Side-chain replacements in a nanobody designed against a putative transketolase

The target is the N-terminal section of a putative transketolase.

Target sequence: MDQRSKLLRKRIAEVLHHAGRGHIGPSMSLVEILRVLYDSVLKYNPQCPDQGDRDRFILSKGHGCLALYVMLEDKGFITEKELFSFCCFEGLLGGHPAAKIPGVEFATGSLGHGLSFAVGVASALRINGSDSRVFTVLGDGECGEGSVWEAAMSAGKQKLSSLTAIVDYNKLQSYGCTEMISGLEPFADKWKSFGFAVKEVDGHNVKELEEAFFSLPFDQSKPSVVICHTVKGKGIPFAEGNPSWHHKTRMSAEEYESMIKCIEDYDA

Starting nanobody, numbered sequentially along the chain: QVQLQESGGGLVQPGGSLRLSCAASGSTISDYRMGWYRQPPGKQREWVATIPPIGSTHYADSVKGRFAISRDNAKNTVYLQMNDLKPEDTAVYYCNAFNRIGESWGQGTQVTVSS

This is the structural model for those sequences.
Amino acid sequence: MDQRSKLLRKRIAEVLHHAGRGHIGPSMSLVEILRVLYDSVLKYNPQCPDQGDRDRFILSKGHGCLALYVMLEDKGFITEKELFSFCCFEGLLGGHPAAKIPGVEFATGSLGHGLSFAVGVASALRINGSDSRVFTVLGDGECGEGSVWEAAMSAGKQKLSSLTAIVDYNKLQSYGCTEMISGLEPFADKWKSFGFAVKEVDGHNVKELEEAFFSLPFDQSKPSVVICHTVKGKGIPFAEGNPSWHHKTRMSAEEYESMIKCIEDYDA
Amino acid sequence: QVQLQESGGGLVQPGGSLRLSCAASGSTISDYRMGWYRQPPGKQREWVATIPPIGSTHYADSVKGRFAISRDNAKNTVYLQMNDLKPEDTAVYYCNAFNRIGESWGQGTQVTVSS
């Protein structure tokens, strides 16, 4: 884990500790995925967040939103003050029912319909002759829902090569060495059957992520999916694979300091 | 807007070498992710190599160990050294410049690997 990934994780922990709310496990699995997208892949302008030729990014995994907000602050879409008001969902960042956060296309929080929305956006962009791309990050849990596969069927039939689904697939502790998880398998073959071109990567390996995203679209006549094998709580050994930490929303000062030290000392 | 012009393409025998150049104008490339893509005859355009403003180079599996991307920010130029060329490397090669605000493509240079 390089210094930038460690700094982003410490920032997530800092915001969560200050706010006393949030989901540490789900946020930590996304750090490298979001970092690579915003550092090297997405077209955007924080000074003009609604710029017409921007790439669109939809986070469908709502429990990962803290990682997204940290990234938006890092890139200048929101201020530090706005970031630290995250815990007040009814407050600054969630004030009006229709309020939008700069750099967020759709507030998909707990609802989890980001792929359906992304298909609609990609279809509209193509109708308008735009070269803009659409990226959506899904949780593996939501891929058990029929609405995801209805959206995938539509994307495949329309041959939306500008659409990339990114799956945060954290039911495995490490890539290729653990038991098959759940009724999602054969997961890659399901996406292929729905007309997607597929790559699987280590979702914590920045180089693998960069190479996958630089090669997009994987097929110019198909939408793409990147299956990112991740670990909930990545970077915090006592939280990795630990269900009591995956839902933890409050931490003591001692837990916070232990977390920061574990991140700083992380050797992977 | 950055404008890109590729050069150095041509006909070469299998096992030979070529060096492609991409001269940029209109803006400096120091903050750009620079890349090479290629389009083989009758096939889709595919990624070849990337060099970020800072950090490590990246290569497609089909060219690893044979191709080397480099940049010279002072000359506003990107290079692709292509060694041990094979018939399947035959394509139009495109230079690409990307930053978060915009993206530019060159017009391409033809590379033909044939006996």

All structures and outcomes described here are computed predictions, and none has been measured experimentally.

1. If Phe98→Ile is applied to the binder, predicted binding goes down sharply. In the starting design, which is the current lead, this CDR3 phenylalanine rests against target Val41, Leu42 and Lys43, where a helix gives way to a loop. The mutant cannot be placed reliably on the target. Isoleucine is also hydrophobic but is smaller and branched, which suggests that the site needs the reach or flat shape of the ring.

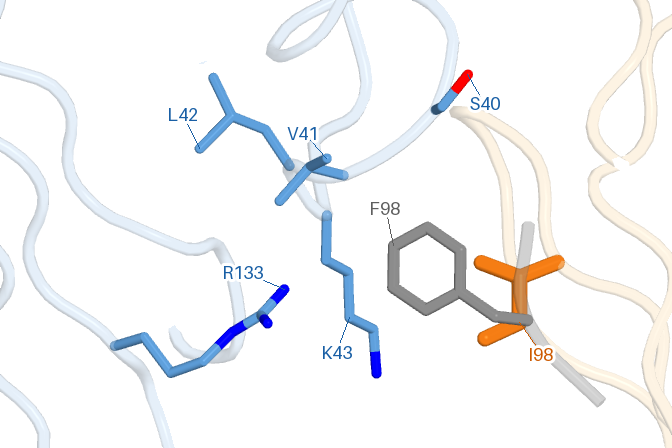
Phe98→Ile beside target Val41, Leu42 and Lys43, with the old side chain in gray, the new one in orange and target residues in blue. In every panel, a dashed line is a polar contact in that particular model; only those that persist from model to model count as bonds in the text.

2. Status of Phe98→Arg: predicted affinity is greatly diminished versus the current lead. The ring's contacts with target Val41, Leu42 and Lys43 give way to an uncertain binding geometry. Arginine has length and a planar end group, but its positive charge is probably ill suited to a partly nonpolar patch that already includes a lysine.

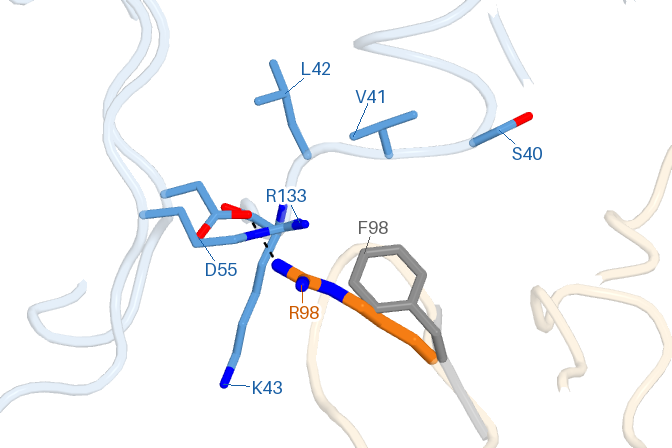
Phe98→Arg with target Val41, Leu42, Lys43, Asp55 and Arg133.

3. Following Thr50→Leu, the modelled binder–target complex shows severely impaired binding. Thr50, in the binder's CDR2, lies against Phe214 on a target helix, and the leucine mutant has no well-defined docking position. Although leucine is usually a good partner for an aromatic ring, binder Arg33, Trp47 and His58 also surround this one, so there may be no room for a larger side chain.

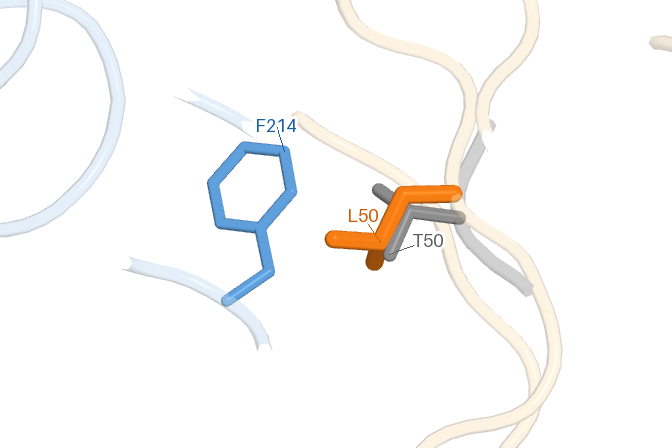
Thr50→Leu next to target Phe214.

4. With Arg33→Lys, the computed affinity of the binder for the target falls. Arg33, in the binder's CDR1, hydrogen bonds to the backbone of target Ser40 and also leans on target Phe214. The mutant's placement is too uncertain to assign contacts. Because lysine keeps the positive charge, the loss points to the flat guanidinium group of arginine, which can donate hydrogen bonds at its edge while packing with its face.

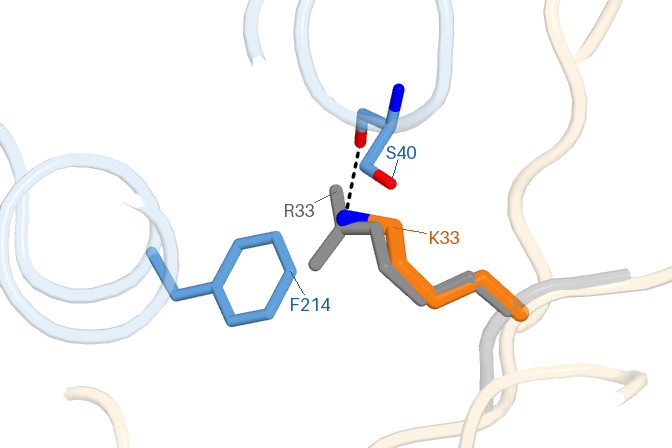
Arg33→Lys with target Ser40 and Phe214.

5. Provided Arg100→Lys is present, the binder's hold on the target is expected to loosen markedly. In the current lead, this CDR3 arginine forms a main-chain to main-chain hydrogen bond with target Tyr44 and lies along target Tyr44 and Pro46. No dependable complex emerges with lysine. The backbone bond is in principle open to either residue, so the arginine side chain may provide the packing that keeps the two loops aligned.

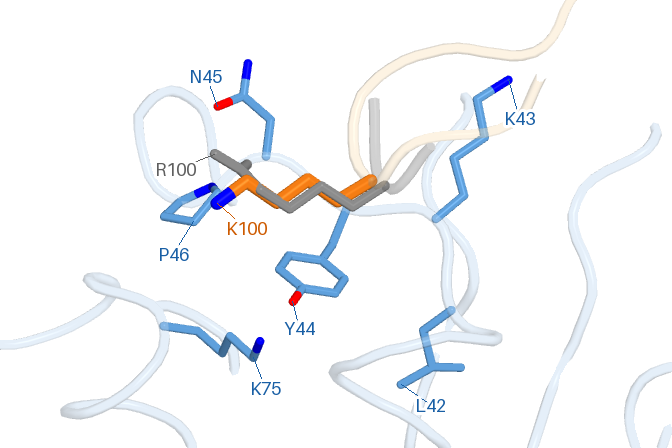
Arg100→Lys with target Tyr44, Asn45, Pro46 and Lys75.

6. If Arg100→Tyr is applied to the binder, binding is predicted to go down steeply. A tyrosine ring could plausibly stack on target Tyr44 or Pro46, the residues that arginine contacts, yet the mutant settles into no convincing arrangement. A flat group alone seems insufficient, perhaps because it lacks arginine's long, flexible stem and charge.

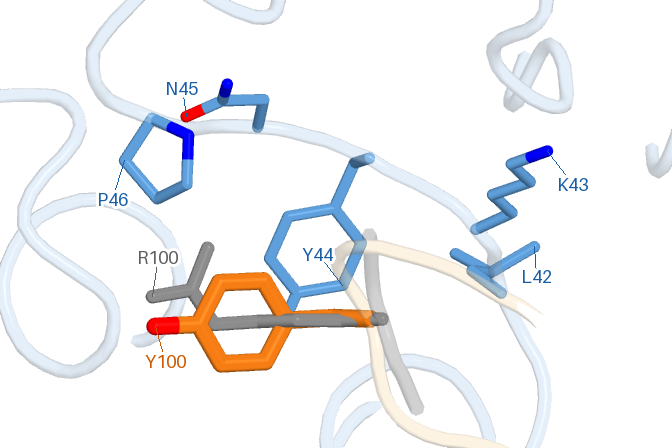
Arg100→Tyr beside the target segment from Leu42 to Pro46.

7. Status of Thr50→Trp: computed affinity is far below that of the current lead. The compact threonine touching target Phe214 is exchanged for the bulkiest side chain, and the binder's position becomes unclear. As with leucine, crowding is a likely cause, although both replacements also remove the threonine hydroxyl.

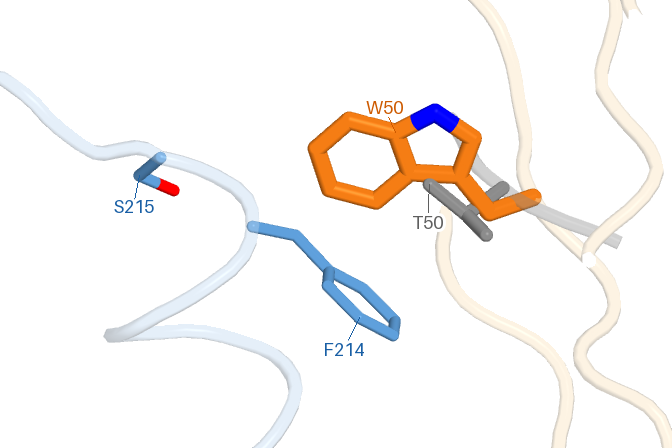
Thr50→Trp with target Phe214 and Ser215.

8. Following Arg100→Val, the complex shows strongly impaired binding in the prediction. No trustworthy contacts take the place of those with target Tyr44 and Pro46, and valine is probably too short to cover that loop. A basic, an aromatic and a small aliphatic residue have each failed to stand in for arginine, suggesting that its particular length and end group matter together. The starting design remains the current lead.

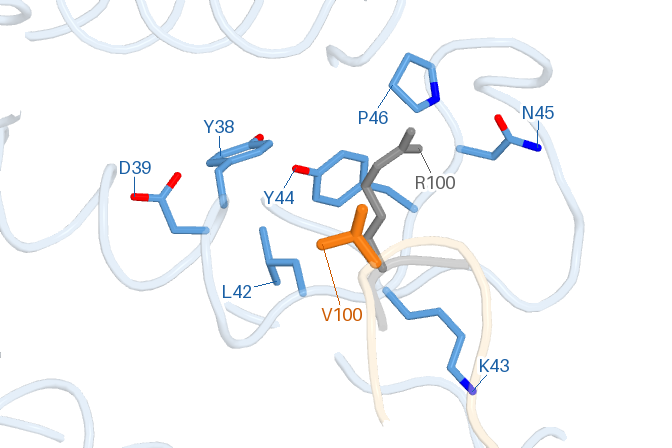
Arg100→Val with target Tyr38, Asp39 and the segment from Leu42 to Pro46.

9. With Pro52→Leu, the predicted affinity of the binder for the target rises. The CDR2 proline makes no consistent contact, whereas leucine just reaches target Ser40, Glu210 and Phe214. It may fill a gap at the edge of the cluster around the target's aromatic ring. The contacts are light, however, and releasing the backbone constraint of proline could also contribute. This mutant becomes the current lead.

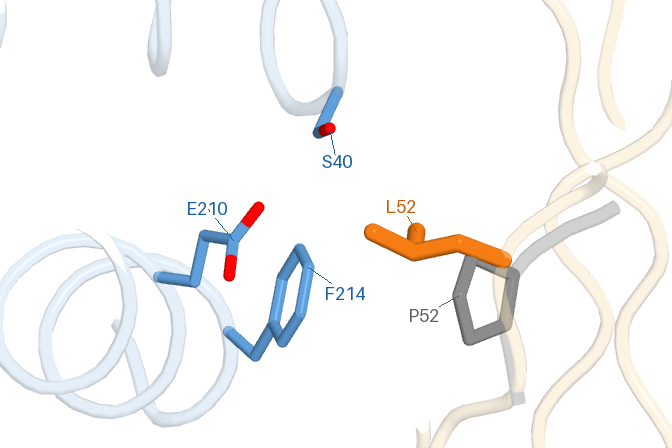
Pro52→Leu with target Ser40, Glu210 and Phe214.

10. Provided His58→Lys is present, the binder's modelled hold on the target loosens greatly. His58, in the binder's CDR2, sits among target Lys207, Glu210, Glu211 and Phe214 and hydrogen bonds to Glu210. Lysine might seem a match for the glutamates, but the mutant yields no reliable bound structure. The compact imidazole ring probably combines packing and hydrogen bonding in a way that a flexible cation cannot.

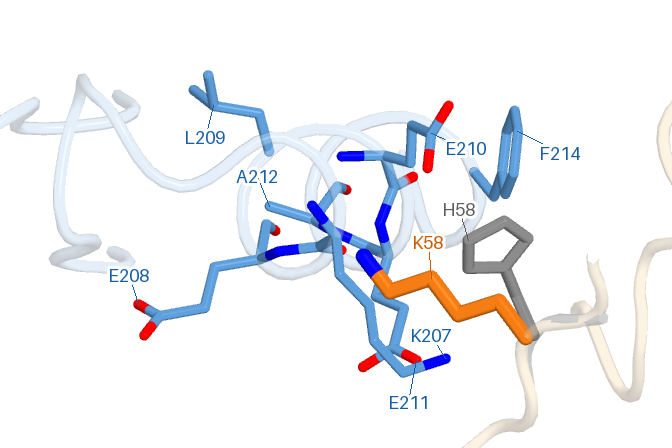
His58→Lys, superimposed on the earlier design's pose, with target Lys207, Glu210, Glu211 and Phe214.

11. If Leu52→Gln is applied to the binder, computed binding goes down by a wide margin. Where leucine only grazes the target, glutamine forms hydrogen bonds to target Ser40 and Glu210. Elsewhere, a backbone hydrogen bond from binder Thr57 to target Lys207 disappears. The new bonds may not repay the cost of stripping water from the amide, or they may pull CDR2 out of position. Added hydrogen bonds thus do not guarantee a gain, and Leu52 is kept.

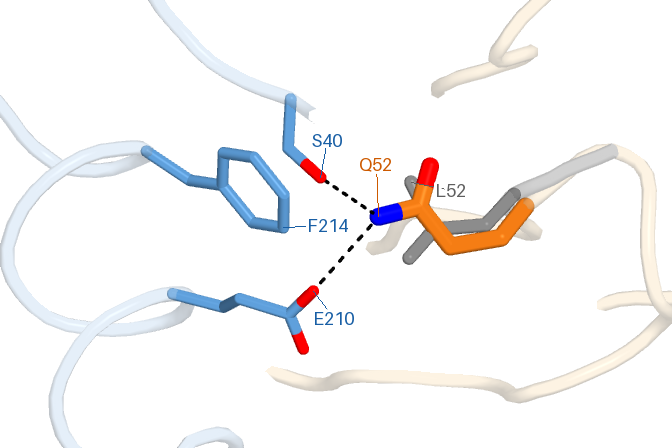
Leu52→Gln with target Ser40, Glu210 and Phe214.

12. Status of Phe98→Lys: expected affinity is much diminished versus the current lead. In that lead the ring contacts target Val41 and Lys43, while the mutant has no clear binding mode. The result resembles that of arginine at this position, and plausibly reflects both lost ring packing and a positive charge brought near target Lys43.

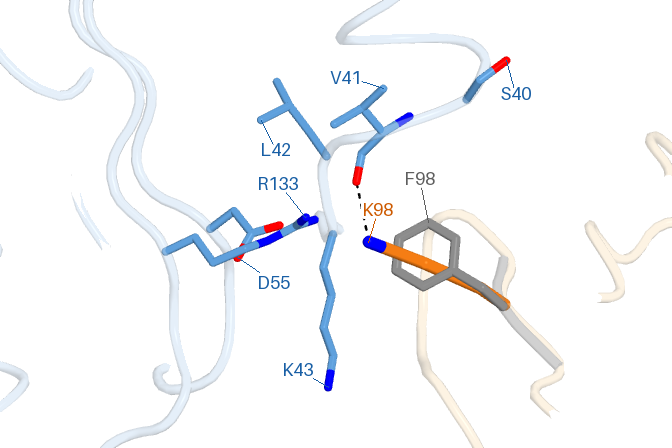
Phe98→Lys with target Val41, Lys43, Asp55 and Arg133.

13. Following Ile54→Gly, the complex shows improved predicted binding. Neither residue at this CDR2 position makes a lasting contact with the target, but nearby binder Leu52 now sits properly against target Phe214. The effect therefore appears indirect: glycine permits backbone angles that isoleucine disfavors and may let the loop settle closer. The mutant, carrying both Leu52 and Gly54, becomes the current lead.

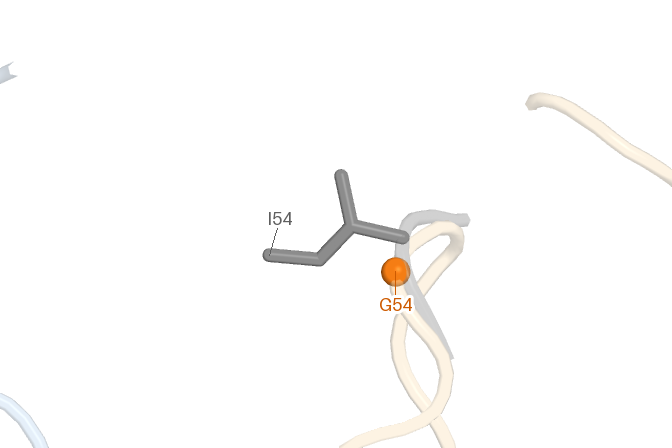
Ile54→Gly, with no target residue near enough to be drawn.

14. With Phe98→Tyr, the modelled affinity of the binder for the target falls sharply. Tyrosine keeps the contacts with target Val41, Leu42 and Lys43, adds one with Ser40, and hydrogen bonds to the backbone of Val41 and Leu42. These contacts do not account for the loss. One possibility is that burying the hydroxyl costs more than its bonds return. Phe98 is retained.

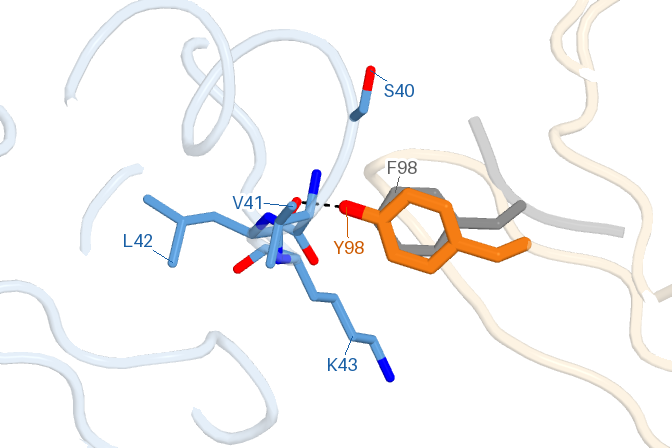
Phe98→Tyr with target Ser40, Val41, Leu42 and Lys43.

15. Provided Gly102→Glu is present, the binder's hold on the target is predicted to tighten. The CDR3 glycine only brushes target Lys43, and glutamate has no persistent partner on the target, so direct contacts leave the gain unexplained. Longer-range attraction to that lysine or a less flexible CDR3 could be responsible. The replacement is carried forward.

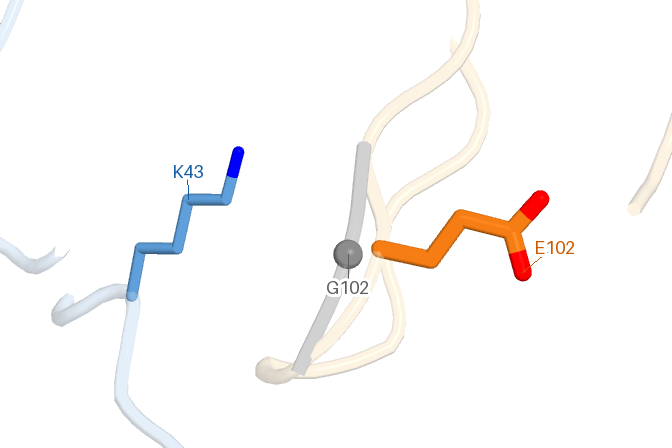
Gly102→Glu near target Lys43.

The best design overall is Pro52→Leu/Ile54→Gly/Gly102→Glu. It is predicted to bind far better than the starting nanobody, and its interface is modelled with confidence.

Final sequence: QVQLQESGGGLVQPGGSLRLSCAASGSTISDYRMGWYRQPPGKQREWVATILPGGSTHYADSVKGRFAISRDNAKNTVYLQMNDLKPEDTAVYYCNAFNRIEESWGQGTQVTVSS

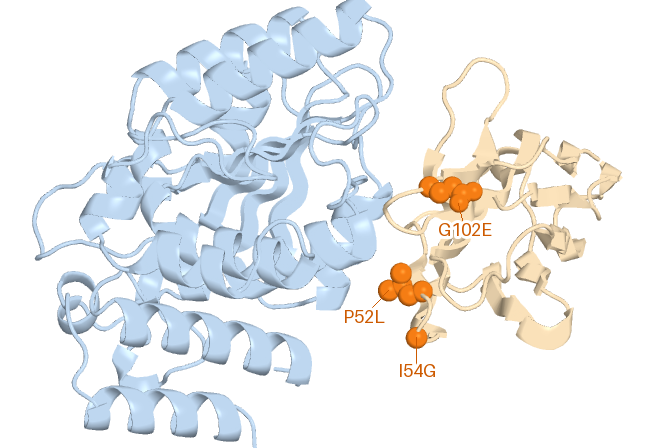
The whole final complex, with the target in pale blue, the binder in pale orange and the side chains that differ from the start as orange spheres.

The predictions favor a binder that covers two neighboring patches of this target. The first is the helical face around target Phe214. Here the binder does best with a small threonine at 50, a nonpolar leucine at 52, a histidine at 58 that both packs and hydrogen bonds to target Glu210 and Glu211, and an arginine at 33 that bridges to the backbone of target Ser40. Packing by binder Trp47, a backbone hydrogen bond from binder Thr57 to target Lys207, and a salt bridge from binder Lys64 to target Glu211 complete the patch, although these positions are untested.

The second patch is the target stretch from Val41 to Asn45. It favors an unsubstituted phenyl ring at binder position 98 and an arginine at 100 that pairs its backbone with target Tyr44, even though the like charge of target Lys75 is close in the final model. Binder Ile101 adds contact with target Asn45. Outside the steady contacts, the predictions prefer glycine at binder position 54 and glutamate at 102.

The changes to avoid in the binder are added bulk at 50, glutamine at 52, lysine at 33 or 58, and the exchange of Phe98 or Arg100 even for a close chemical relative. The predicted gains come from keeping the well-packed residues and adjusting nearby loop positions that initially have little or no contact with the target.